# Interface edits in a nanobody designed against a Paracoccus thermonuclease family protein

The starting design was a nanobody (VHH) modelled against several strands and adjoining loops of a thermonuclease family protein from Paracoccus. Structures and outcomes were all computed predictions, with nothing measured in a laboratory.

Target: MPTEVAAPATPSRFDFAGQVTRVVDGDTFWINGQRSRVRVWGLDAPEIGNAGGSTATAQLAGLVSGHSVQCRMRDVDRYGRIVGQCWLPDGRDIAATMMISSGTAREYCRFSGNYYGTC

Starting design: QVQLVESGGGLVQAGGSLRLSCAASGFTVSRGLMYWYRQAPGKEREWVAAIMPGEGWTRYADSVKGRFTISRDNAKNTVYLQMNSLKPEDTAVYYCNVSLPTSSGGLNNYWGQGTQVTVSA

Numbering is sequential along each chain and follows no antibody scheme. The binder's Leu33, in CDR1, sat on a hydrophobic patch formed by target Met73, Val76 and Ile82. CDR2 lay alongside, framework Trp47 covered target Arg78 to Gly80, and binder Arg59 and Asp62 formed salt bridges with target Asp75 and Arg78, respectively. CDR3 reached target Phe16, Ala17 and Arg35. Each candidate was made from, and compared with, the best design so far, called the baseline.

## CDR3 and the hydrophobic patch

The first candidate, G106I, replaced a CDR3 glycine that grazed target Ala17. It ranked higher and became the baseline. Ile106 lightly touched target Ala17, Gly18 and Asn32, and may have covered more surface or restrained the loop.

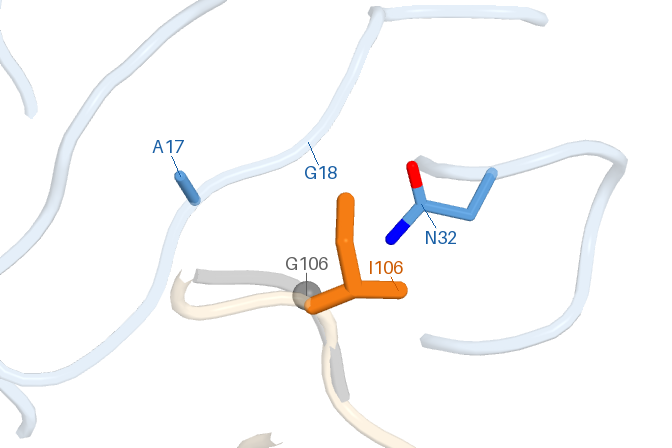
G106I beside target Ala17, Gly18 and Asn32, with the old side chain gray, the new one orange and target residues blue. The close-ups each come from a single predicted structure, whose polar contacts are dashed; the text goes by what most predictions agree on, which may be fewer bonds.

L33F changed the leucine resting on target Met73, Val76 and Ile82. The edit was predicted to destabilize the complex severely. No reliable pose emerged, possibly because a rigid ring fitted the patch poorly.

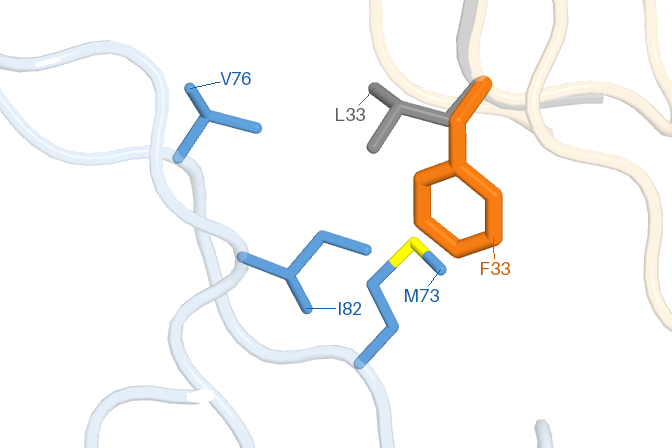
L33F laid onto the baseline pose, with target Met73, Val76 and Ile82.

Y35V removed a CDR1 tyrosine that hydrogen-bonded to the backbone of target Gly80. This candidate came out far behind and could not be placed with confidence. Valine cannot make that bond and fills less space, losses that may have mattered with the neighboring residues unchanged.

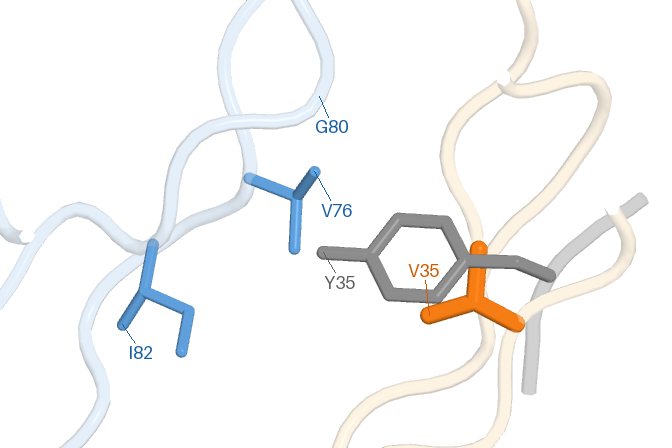
Y35V with target Val76, Gly80 and Ile82.

S104H altered a CDR3 serine with no persistent target contact. The ranking hardly moved, and serine was retained. Histidine likewise found no steady partner.

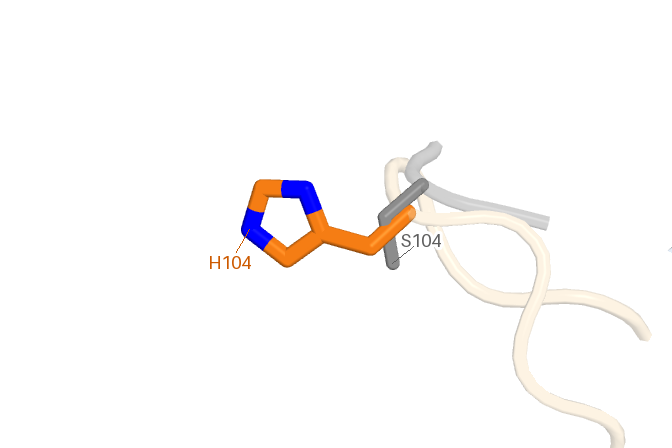
S104H, with no target residue near enough to draw.

The next candidate combined L33V, L107Y and N109T. Leu33 had covered the hydrophobic patch, Leu107 had rested on target Phe16, and Asn109 had hydrogen-bonded to the backbone of target Arg35. Predicted binding was much weaker. No dependable pose was obtained, and the loss could not be assigned to any one edit.

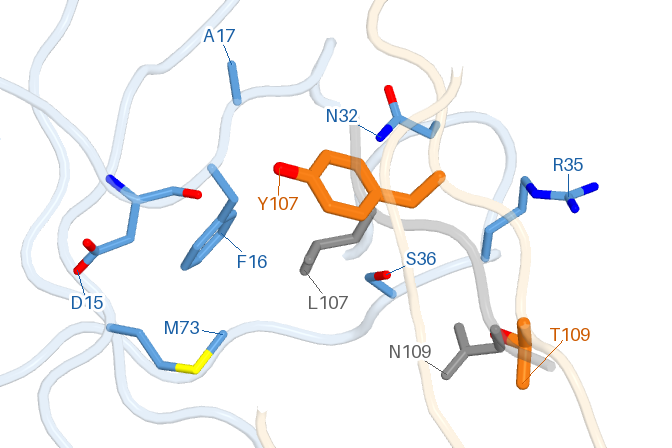
L107Y and N109T laid onto the baseline pose, near target Phe16, Ala17 and Arg35.

I106A shortened the isoleucine that brushed target Ala17, Gly18 and Asn32. It ranked far lower. Alanine still grazed target Ala17 and Asn32, so the contacts did not explain a drop this large.

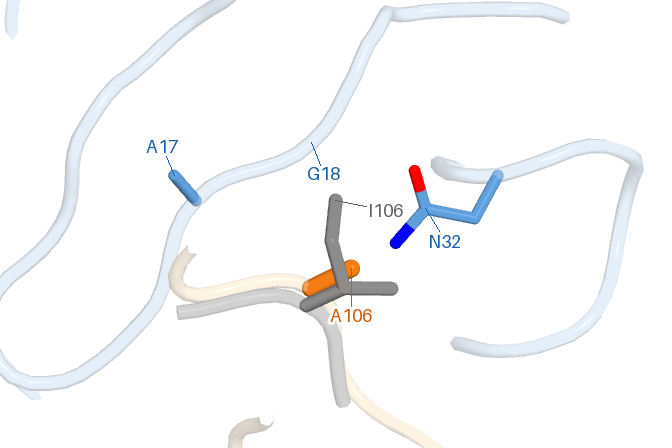
I106A with target Ala17, Gly18 and Asn32.

## CDR2 and the surrounding loops

W57K replaced a CDR2 tryptophan that had no steady hold on the target. The edit was predicted to stabilize the complex and was carried forward. Lys57 formed a salt bridge with target Asp75 and a hydrogen bond to the backbone of target Arg74, suggesting that a flexible, positive side chain suited this strand.

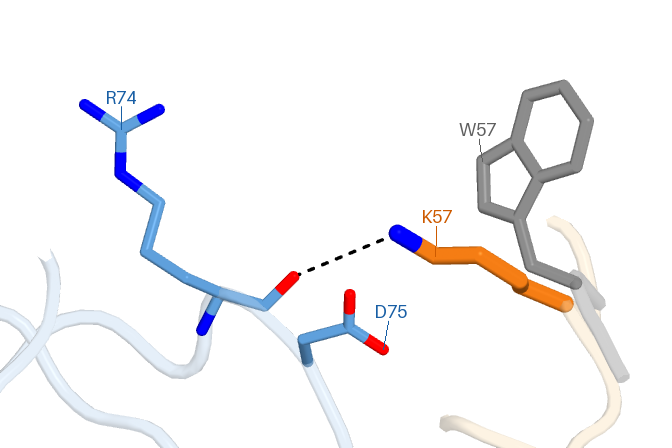
W57K with target Arg74 and Asp75.

A50V, P53F and N108Y came together. Ala50 had contacted target Val76, Pro53 had leaned on target Met73, and Asn108 had hydrogen-bonded to target Arg35. The candidate came out behind in the prediction. Val50 and Phe53 preserved the earlier contacts, with Phe53 also reaching target Asp15, but Tyr108 found no partner. Elsewhere, Met52 gained target Val76 as Leu33 lost it, and Asn109 traded its bond to target Arg35 for contact with target Gln34. The added packing apparently did not offset these losses.

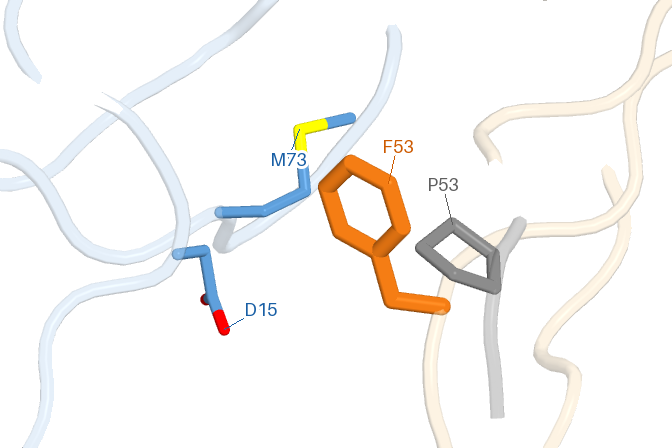
P53F with target Asp15 and Met73.

L33I, P53L and S104D changed the leucine on the patch, the proline against target Met73 and a serine now grazing target Ala17. Together they ranked much lower. Ile33 still met all three patch residues, but Leu53 and Asp104 made no lasting contact, and Tyr35 lost its bond to target Gly80. The separate effects were unresolved.

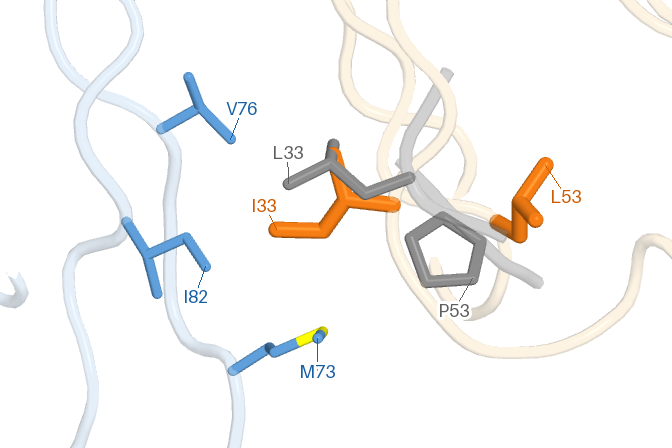
L33I and P53L with target Met73, Val76 and Ile82.

A50M, K57E and I106F replaced the alanine on target Val76, the lysine engaging target Arg74 and Asp75, and the isoleucine beside target Ala17 and Asn32. This candidate was predicted to bind far more weakly, and its placement was uncertain. Repulsion between Glu57 and target Asp75 was one plausible cause, and crowding by the larger side chains another.

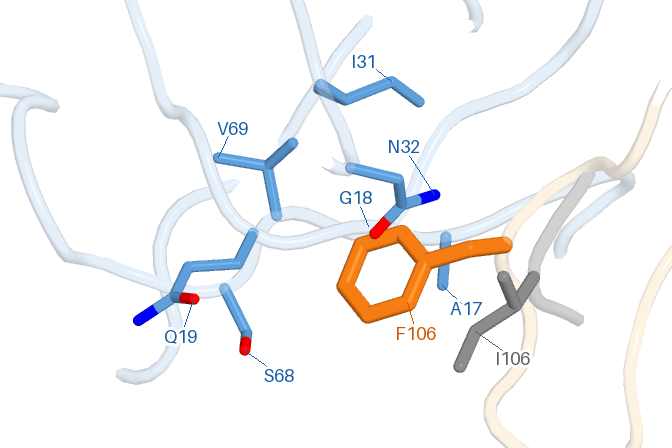
I106F laid onto the baseline pose, near target Ala17, Gly18 and Asn32.

S104Y put a ring in place of the serine that skimmed target Ala17. It came out about level and was not adopted. Tyrosine made the same marginal contact, consistent with a peripheral position.

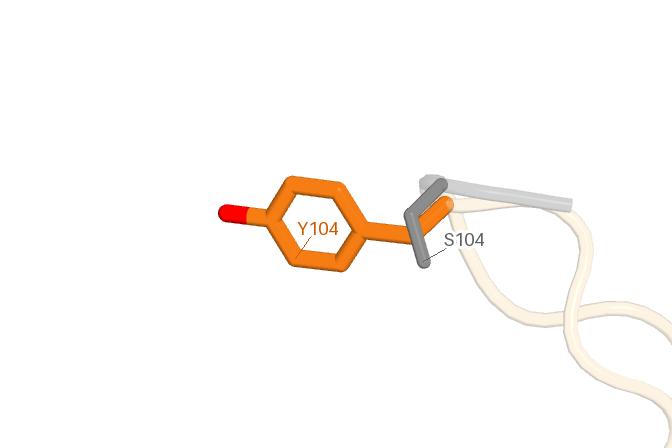
S104Y, with no target residue within drawing range.

## CDR1, CDR3 and the rim of the patch

Y35T, S99L and N109E were applied together. Tyr35 and Asn109 had hydrogen-bonded to the backbones of target Gly80 and Arg35, respectively, while Ser99 had no steady contact. The candidate was predicted to bind more tightly and became the baseline. Leu99 just reached target Ile82, Thr35 and Glu109 had no steady partners, and Ala50 lost target Val76. These contacts did not explain the gain, but they showed that Tyr35 was dispensable in this combination, despite the Y35V result.

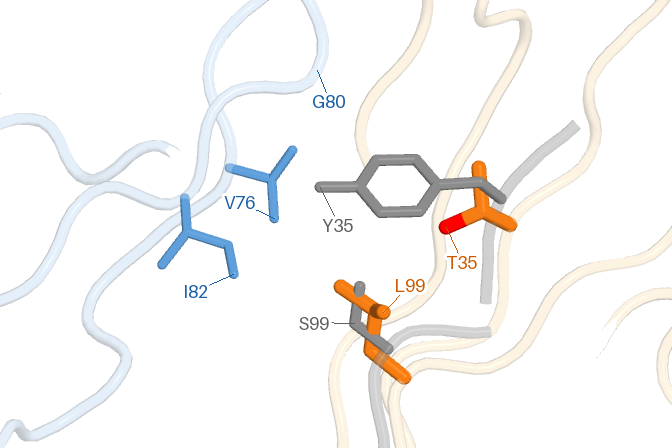
Y35T and S99L with target Val76, Gly80 and Ile82.

S30T added a methyl group to a CDR1 serine lacking steady target contact. The prediction was essentially unchanged, and the baseline stood. Threonine also stayed unengaged.

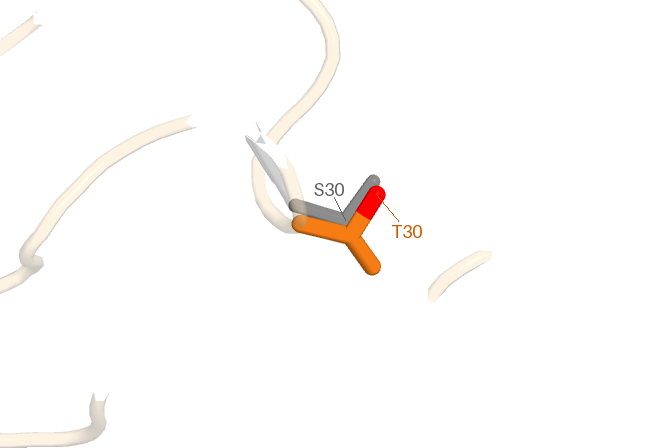
S30T, with no target residue close enough to show.

P53G, L99F and G105I changed the proline on target Met73, the leucine near target Ile82 and a glycine sharing a backbone hydrogen bond with target Ala17. The candidate fell far behind. In a shifted pose, Phe99 lay against target Phe16, Gln34, Met73 and Ile82, Ile105 touched target Ala17 without the bond, and Gly53 disengaged. Despite gains elsewhere, Leu33 lost target Ile82 and Leu107 lost target Phe16, suggesting that new contacts had displaced more useful ones.

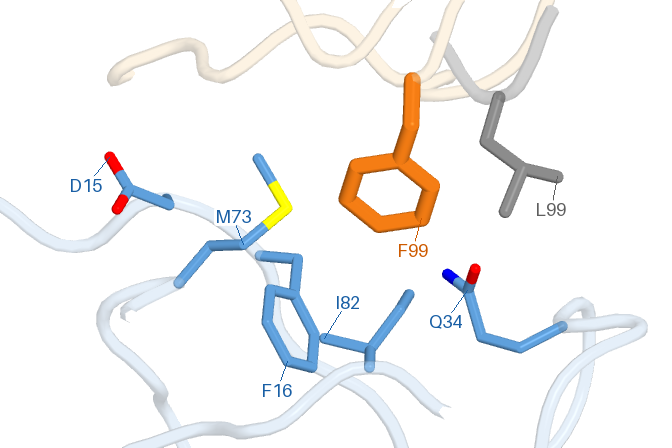
L99F with target Asp15, Phe16, Gln34, Met73 and Ile82.

## The surface around target Met73

L33R introduced a charge where leucine had covered target Met73, Val76 and Ile82. It ranked far below the baseline. Arg33 hydrogen-bonded to the backbone of target Gly80 but retained only Met73 of the target's patch, probably a poor setting for a charged group.

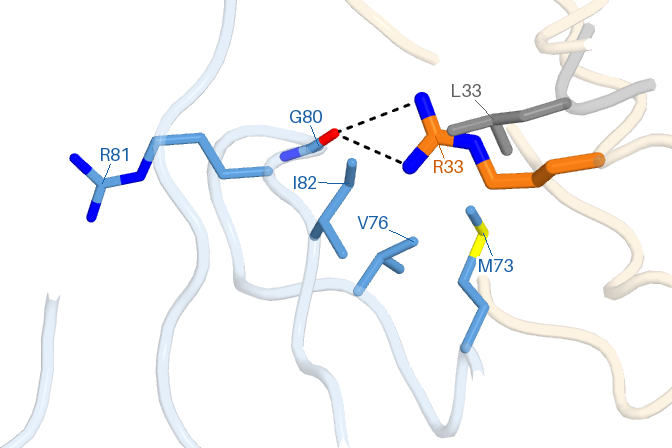
L33R near target Met73, Val76, Gly80 and Ile82.

L33T exchanged the same patch-covering leucine for a smaller, polar residue. Strong destabilization was predicted, with no trustworthy pose. Threonine may have offered too little hydrophobic surface.

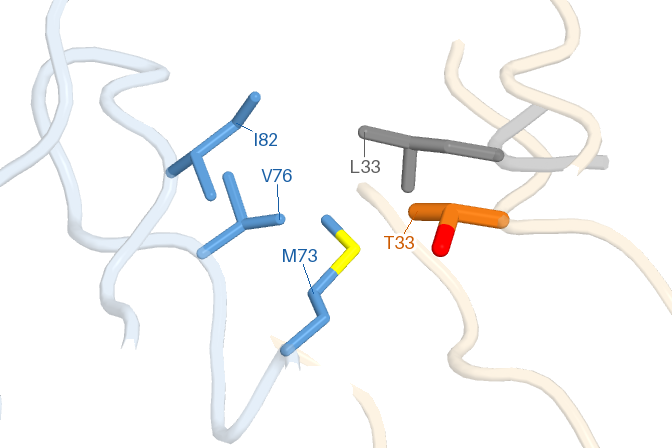
L33T with target Met73, Val76 and Ile82.

L33Y substituted tyrosine for that leucine on the patch. The candidate came out far behind. Tyr33 kept all three contacts and added a hydrogen bond to the backbone of target Gly80, so contacts alone did not account for the result. As with phenylalanine, the ring's shape may have been unsuitable.

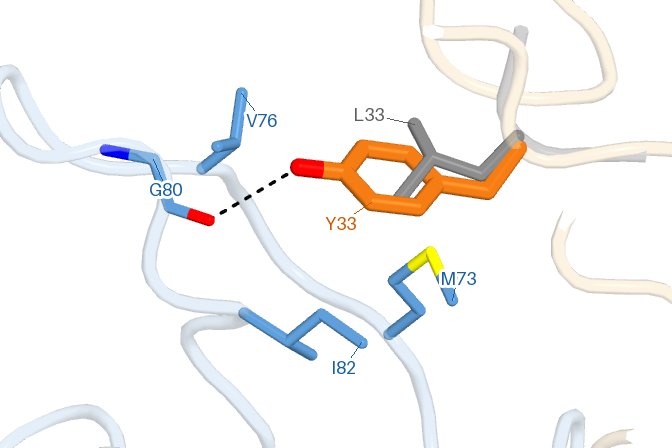
L33Y with target Met73, Val76, Gly80 and Ile82.

M52E, P53I and K57D altered CDR2, where Met52 had lain against target Met73 and Asp75, Pro53 had touched target Met73, and Lys57 had bonded to the backbone of target Arg74. Much weaker binding was predicted. The pose shifted, leaving Glu52 and Asp57 with glancing contacts and Ile53 with no steady ones. Binder Arg31 gained a salt bridge to target Asp15 but approached target Arg72, while Leu33 and Trp47 lost some packing. Two added acids near target Asp75 may have driven the rearrangement.

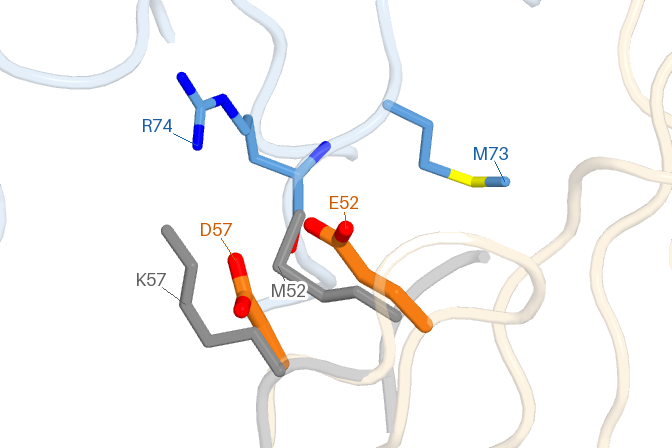
M52E and K57D with target Met73 and Arg74, the baseline binder laid onto the new pose.

## The whole interface

The best design carried Y35T, W57K, S99L, G106I and N109E. It ranked far higher than the start, and its interface was predicted with confidence.

Final design: QVQLVESGGGLVQAGGSLRLSCAASGFTVSRGLMTWYRQAPGKEREWVAAIMPGEGKTRYADSVKGRFTISRDNAKNTVYLQMNSLKPEDTAVYYCNVLLPTSSGILNEYWGQGTQVTVSA

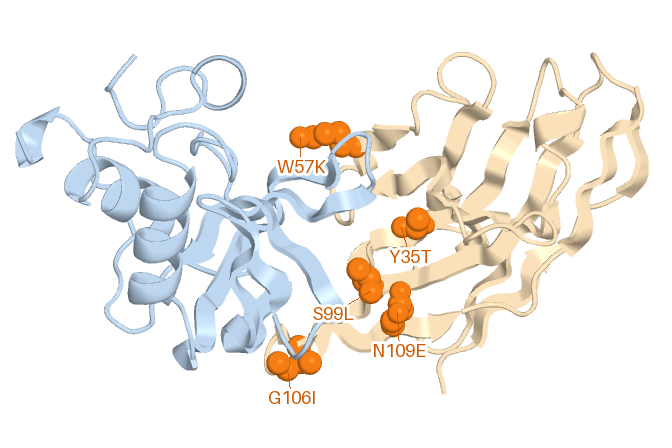
The final complex, with the target pale blue, the binder pale orange and side chains that differ from the start as orange spheres.

The predictions favored leucine at binder position 33, against target Met73, Val76 and Ile82, flanked by the hydrophobic Trp47, Met52 and Pro53. They also favored complementary charges, with Lys57 and Arg59 near target Asp75 and Asp62 opposite target Arg78, although positions 47, 59 and 62 were never varied. In CDR3, the preferred design kept the Gly105 backbone bond to target Ala17 and Leu107 on target Phe16, and isoleucine outranked glycine and alanine at 106. Thr35, Leu99 and Glu109 were supported only as a set, while the single edits at 30 and 104 made little difference.

The predictions disfavored aromatic, polar or charged replacements for Leu33, as well as Y35V alone. Combinations that replaced Pro53 or put an acid at 57 also ranked lower, and additional contacts did not by themselves signal a better design.